Mutational study of a minibinder against bacterial hypoxanthine phosphoribosyltransferase

The target was a bacterial hypoxanthine phosphoribosyltransferase.

Target sequence: MLEKTHKILYSRERIASEIKRIGQEITRDFQGQEVMLVGVLKGSFLFIADLVREIELPTVIDFVRLASYGSGTQTSGIIEFRKELEMPIRDRNVIIVEDIVDSGYTLECLYNKLLHHQPKSLKICTLIDKTARREVEIEADYVGITMDDGFIIGYGLDHDERYRNLPDIHVVEDA

Starting binder: DDDDDDDDRRRRRRGGNLTPEEREIEQQLSVLRPMSRVVRKLIAKADDEDQEEFRRIFRAIRDIMFDLNKELLALQQ

Backbone model:
Amino acid sequence: MLEKTHKILYSRERIASEIKRIGQEITRDFQGQEVMLVGVLKGSFLFIADLVREIELPTVIDFVRLASYGSGTQTSGIIEFRKELEMPIRDRNVIIVEDIVDSGYTLECLYNKLLHHQPKSLKICTLIDKTARREVEIEADYVGITMDDGFIIGYGLDHDERYRNLPDIHVVEDA
Amino acid sequence: DDDDDDDDRRRRRRGGNLTPEEREIEQQLSVLRPMSRVVRKLIAKADDEDQEEFRRIFRAIRDIMFDLNKELLALQQ
Repeated sequence: MLEKTHKILYSRERIASEIKRIGQEITRDFQGQEVMLVGVLKGSFLFIADLVREIELPTVIDFVRLASYGSGTQTSGIIEFRKELEMPIRDRNVIIVEDIVDSGYTLECLYNKLLHHQPKSLKICTLIDKTARREVEIEADYVGITMDDGFIIGYGLDHDERYRNLPDIHVVEDA
Repeated sequence: DDDDDDDDRRRRRRGGNLTPEEREIEQQLSVLRPMSRVVRKLIAKADDEDQEEFRRIFRAIRDIMFDLNKELLALQQ
């Protein structure tokens, strides 16, 4: 249960305008081609639902859900899936869709695993790029909103599986 | 440690020794990586009109980097 106050940081209207911009950018960049969106569950589910409707291209959707195993011990560089892709990605234009990139560590592992399957292109789209905590050199190709740091919830982002249904992104005030 | 007529073993065993083709690609990437970071910083500082232009330039650089990395991976197989 979240015990601190929280207030709107990014309104639903701001989020919608950034998603429209990203959809237009993807449409332009892949004109005449098909794209495959790969949503990273659970946090990206609202973002991908809104984003896909702003892309004016033939579009297919798949999802992954990644395992969380212990802190700081991803020594093999291999992520584990709770849900794997259902569609092959060889020779497809793949866009990984995330709600937020923070440290970037898990996303880098996912990117490298997907790259090994030889997609035609592989890009990263994130609604929030949170740069203060970046631990790896991964960069998103499409970014909704860049922020420095902060504890945020809403629009799919959670705290203990709560607050995902807030229509705006909120910042949690003072620890 | 033989010459060129053999092989895929060289690629698997020589983690530090790039062929001339691989070295050229790595040199190109070493220029493009910092360029992409500079352009990303320009996006953060730009007004609305310039942001769209800089985002487009950023993604073009990223496209070139992706193609070079894909070529590099293919050579290292």

All structures and effects on binding were computed, and none was measured.

(1) The first trial changed S to N at position 36, in binder helix 2, and F to L at position 66, in helix 3. Predicted affinity fell sharply, and the starting design remained the incumbent. S36 had only grazed target E139, whereas F66 had rested against target L115, K120, S121 and L122. Leucine may have been too small for this patch, but the variant could not be placed reliably, and neither mutation was tested alone.

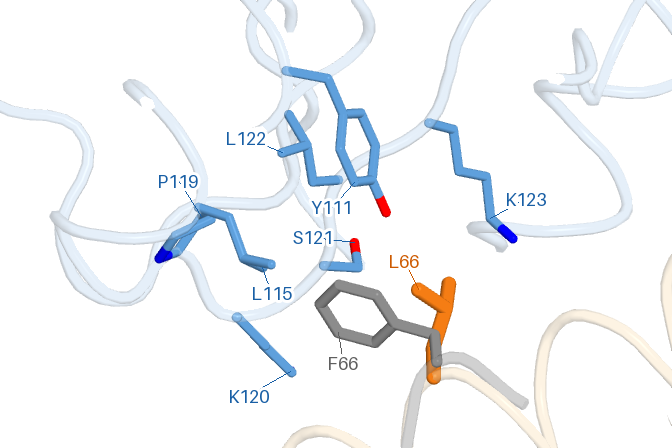
F to L at position 66, overlaid on the earlier pose near target L115 and K120 to L122, with the old side chain gray, the new orange and target residues blue. Here and below, any dashes link polar atoms that lie close in one sampled model; the text counts only contacts that most of the models share.

(2) R to L at position 40, in helix 2, was paired with F to L at position 66. The predicted effect was strongly negative, and both were discarded. No dependable binding mode emerged. Binder R40 had formed salt bridges with target D129 and E139, which leucine cannot make, so lost charge pairing may have compounded the loss of the ring.

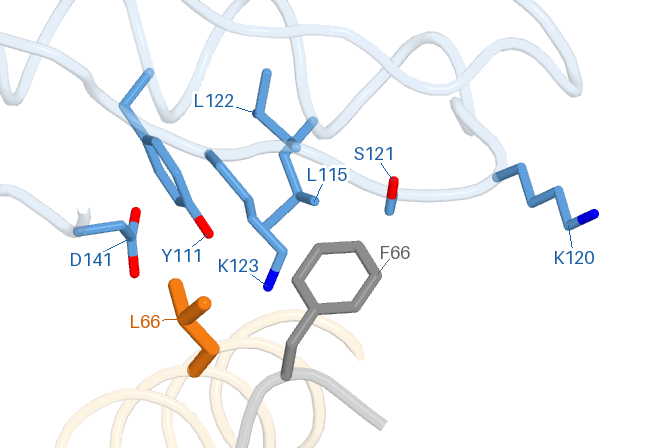
F to L at position 66, with target Y111, L115, K120 to K123 and D141.

(3) Helix 3 received F to W at position 66 and L to T at position 73. Predicted binding was reduced, and the incumbent stood. The binder shifted, with W66 lying against target D29, K123 and D141, hydrogen bonded to the last, instead of covering the L115 patch. T73 lost leucine's contact with target L115, and binder R59 lost its salt bridge to target D29. The larger ring probably fitted the original site poorly, although the threonine could also have contributed.

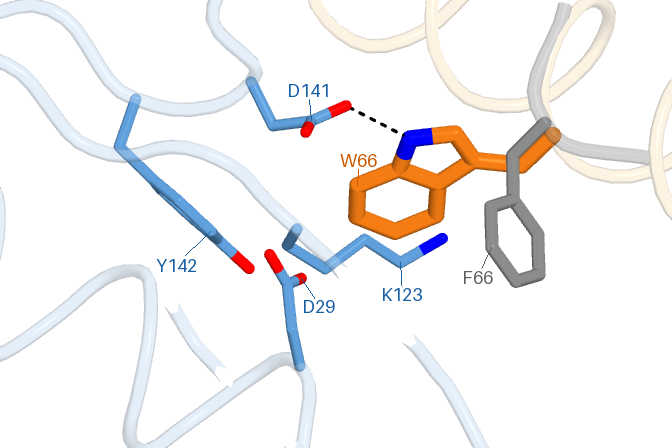
F to W at position 66 near target D29, K123, D141 and Y142, with the old binder overlaid on the new pose.

(4) E to D at position 52 and D to N at position 63 also lay in helix 3. Predicted affinity rose, and this variant became the incumbent. Where E52 had merely brushed target R28, D52 formed a salt bridge with it, despite lying near the like-charged target E25. N63 replaced a salt bridge to target K123 with a hydrogen bond. Either the new ion pair or the removal of a negative charge facing a largely acidic surface could have helped.

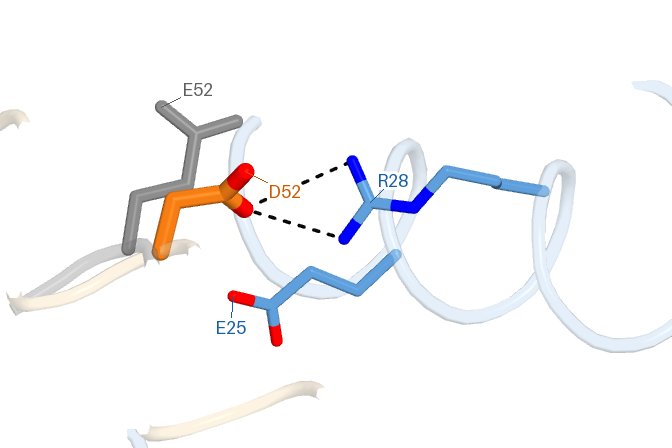
E to D at position 52, with target E25 and R28.

(5) F to I at position 58 and Q to I at position 76, both in helix 3, were together predicted to be advantageous and were carried forward. F58 had leaned on target D141, while I58 scarcely reached target A140. Residue 76 made no lasting contact in either form. Binder R33, S36 and R40 gained packing against target E137, E139 and T131, respectively, although the bridge from binder D52 to target R28 was among the contacts lost. A smaller residue 58 may have let helix 2 settle closer.

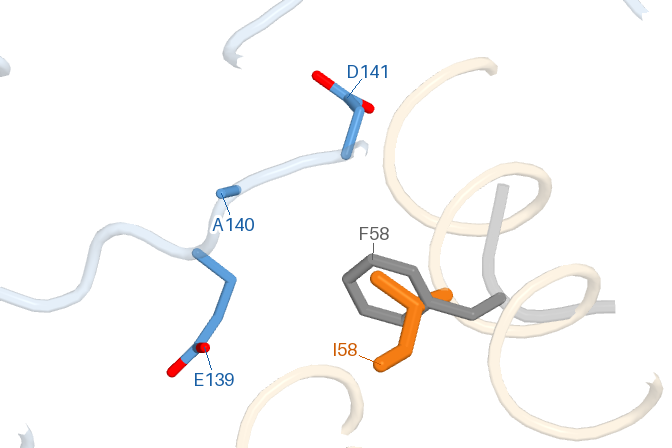
F to I at position 58, with target E139, A140 and D141.

(6) This trial combined R to M at position 10, in helix 1, with N to Y at position 69 and K to M at position 70, in helix 3. Predicted binding was essentially unchanged, so the incumbent was retained. Residue 10 stayed clear of the target. Y69 added target Y111 to the existing L115 contact, and M70 met target L115 and Q118, where lysine had only skimmed P119. Binder R40 meanwhile exchanged some partners for others. The added nonpolar contact thus brought no evident net benefit.

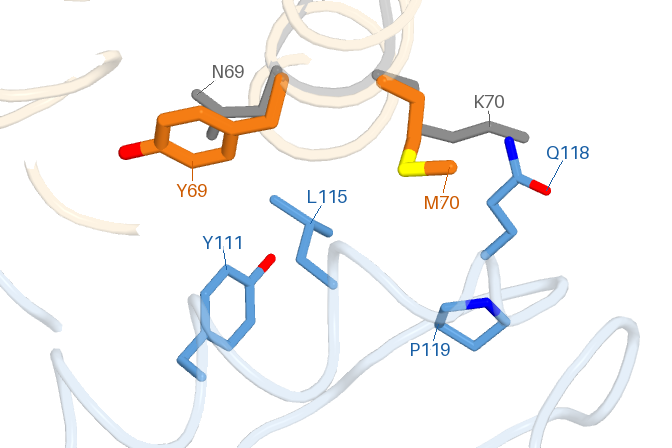
K to M at position 70 and N to Y at position 69, with target Y111, L115, Q118 and P119.

(7) N to Y at position 69 returned with D to H at position 7, in helix 1, and R to Y at position 33, in helix 2. Predicted binding was improved, and all three entered the incumbent. R33 had touched target E137, whereas Y33 lay along E137, I138 and E139. Binder S36 gained a hydrogen bond to target E139, while binder R37 lost its bridge to E137. Residue 69 moved from target L115 to Y111, and residue 7 had no stable partner. Given the neutral result in trial 6, the broad ring of Y33 against the target loop was a plausible contributor, though it was not isolated.

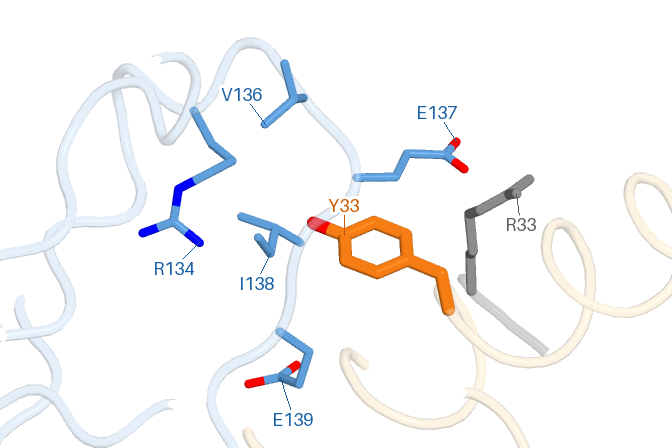
R to Y at position 33, with target R134 and V136 to E139.

(8) The mutations were D to E at position 3 in helix 1, A to D at position 44 in helix 2, and A to G at position 46 in the following loop. They were predicted to be severely damaging and were dropped. None of the original residues had steadily engaged the target, and the variant's placement was uncertain, so contacts did not explain the result. Repulsion from the acidic target surface or a loosened binder loop were possibilities.

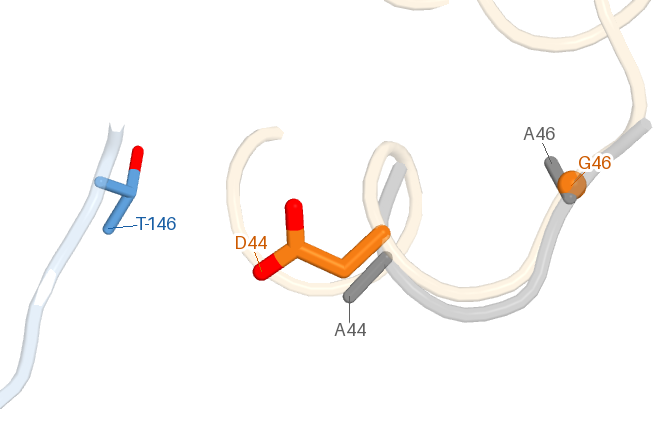
A to D at position 44 and A to G at position 46, with target T146.

(9) With Y to T at position 33 and R to W at position 55, in helix 3, predicted affinity fell steeply, and the incumbent was kept. No credible complex was obtained. Threonine was probably too short to span target E137 to E139 as tyrosine had. Binder R55 had lain against target R21 despite their shared charge, and a rigid indole may have suited that spot less well.

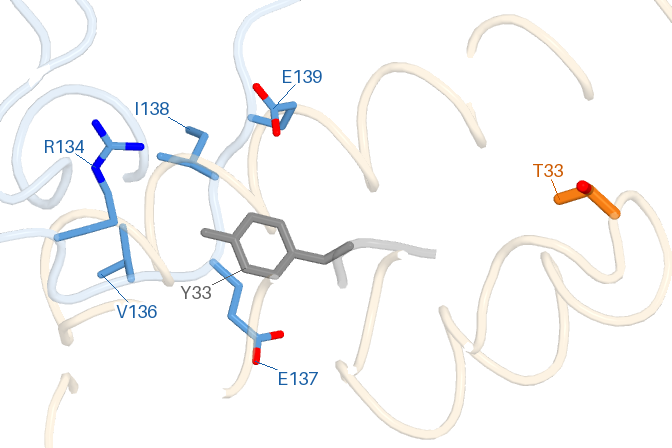
Y to T at position 33, overlaid on the earlier pose near target R134 and V136 to E139.

(10) R to K at position 37, in helix 2, accompanied R to I at position 55. The predicted effect was strongly negative, and neither was adopted. The binder found no well-defined position. Because R37 had only marginal contact with target E139 and lysine preserved its charge, suspicion fell more on position 55, where a short, branched side chain might not reach target R21.

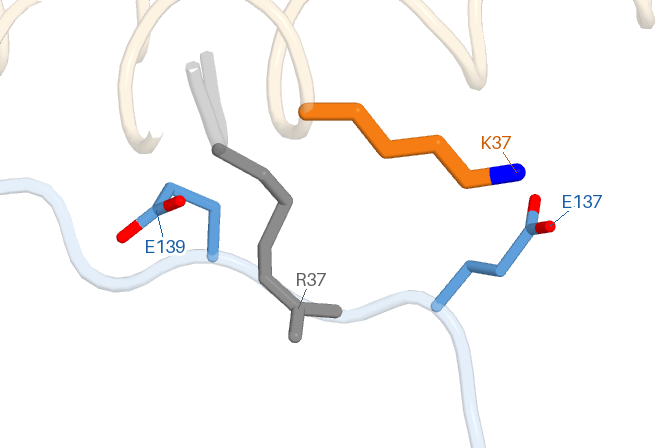
R to K at position 37, overlaid on the earlier pose near target E137 and E139.

(11) D to E at position 3 and L to A at position 42, in helix 2, were predicted to be tolerated, with no clear gain to displace the incumbent. Neither position held a persistent contact with the target before or after, consistent with the neutral outcome.

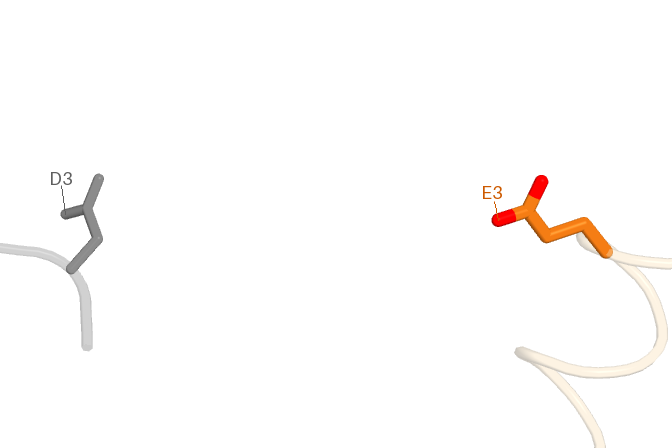
D to E at position 3, with the old binder overlaid on the new pose and no target residue near enough to draw.

(12) When D to E at position 3 was combined with D to P at position 67, predicted binding was reduced, and the pair was rejected. Neither site engaged the target, but binder I58 lost a contact it had by then made with target E139. Proline lacks the backbone amide hydrogen that a helix relies on, and may have distorted helix 3 beside F66.

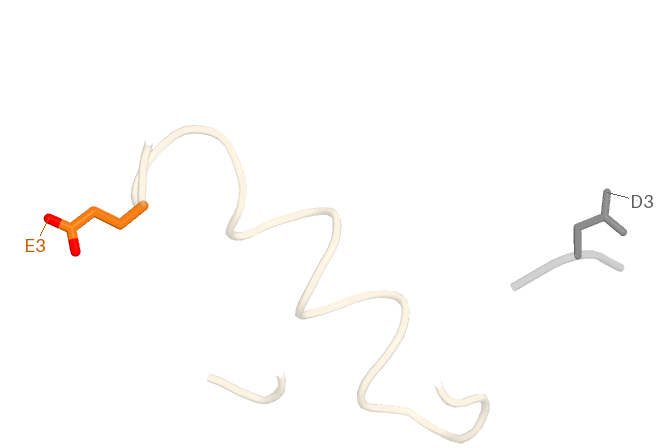
D to E at position 3, shown with the old binder on the new pose, too far from the target for any of its residues to appear.

(13) R to L at position 55 was tested with R to W at position 59, one turn along helix 3. Predicted affinity fell greatly, leaving the incumbent in place. The variant had no trustworthy binding mode. Binder R59 had bridged target E25 and D29 while lying against D141 and Y142. Tryptophan could not supply that charge pairing, and leucine may also have disturbed the contact with target R21.

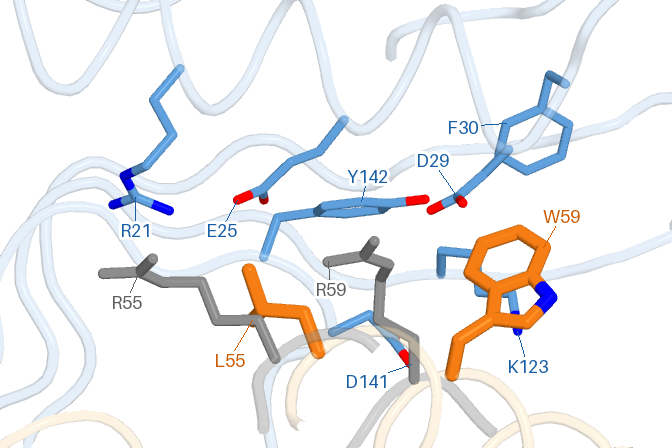
R to W at position 59 and R to L at position 55, with target residues including R21, E25, D29 and Y142.

(14) S to T at position 30, in helix 2, joined R to I at position 55 and F to N at position 66. The set was predicted to be highly damaging and was not kept. Its orientation on the target was unresolved. S30 had lacked a regular partner, so the likelier causes were the loss of R55 and a small polar amide replacing the ring against target L115 and L122.

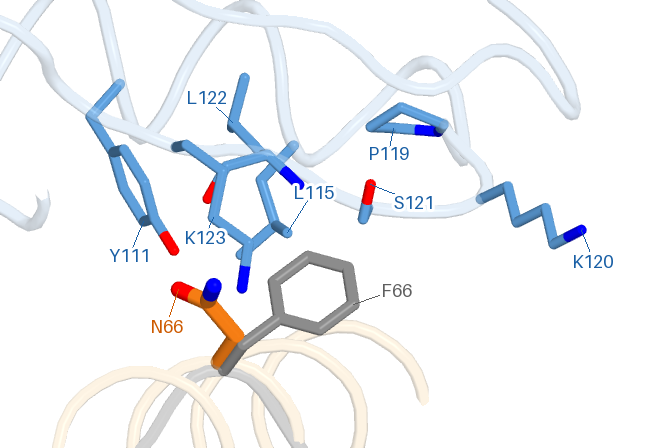
F to N at position 66, overlaid on the earlier pose near target Y111, L115 and P119 to K123.

(15) R to A at position 59 was combined with the reversion N to D at position 63. The predicted effect was negative, and the incumbent stayed. D63 recovered its salt bridge to target K123, but A59 kept none of arginine's contacts. New bridges from binder D52 and R55 to target R28 and E25, respectively, apparently did not compensate, and binder S36 and I58 lost interactions with target E139.

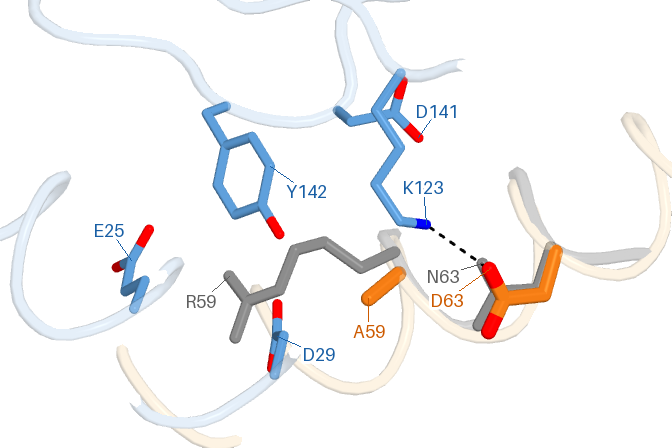
R to A at position 59 and N to D at position 63, with target E25, D29, K123, D141 and Y142.

The best design was that of trial 7, which also carried the mutations of trials 4 and 5. Its predicted binding was greatly improved over the start, and its interface was modelled with confidence.

Final binder: DDDDDDHDRRRRRRGGNLTPEEREIEQQLSVLYPMSRVVRKLIAKADDEDQDEFRRIIRAIRNIMFDLYKELLALIQ

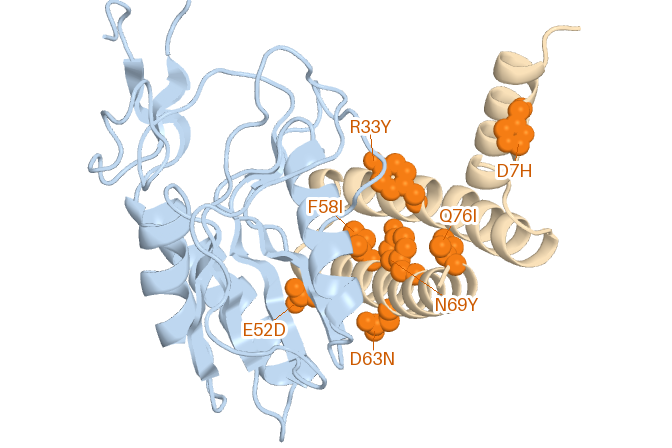
The final complex, with the target pale blue, the binder pale orange and side chains that differ from the start as orange spheres.

The predictions favored a binder that met the target's acidic residues with arginines: R40 at target E139, R59 at E25 and D29, and R62 at D141. They also favored phenylalanine at binder position 66 on the patch around target L115, with binder Y69 and L73 covering the adjoining target helix. Along target E137 to E139, the preferred combination was an aromatic residue 33, a small hydrogen-bonding residue 36 and a compact, nonpolar residue 58, while a neutral amide at position 63 sufficed for target K123. Because mutations always came in groups, these individual preferences remained inferences. The predictions argued against nonpolar replacements for binder R40, R55 or R59, against L, W or N at position 66, against proline within helix 3, and against combining an acid at position 44 with glycine at position 46.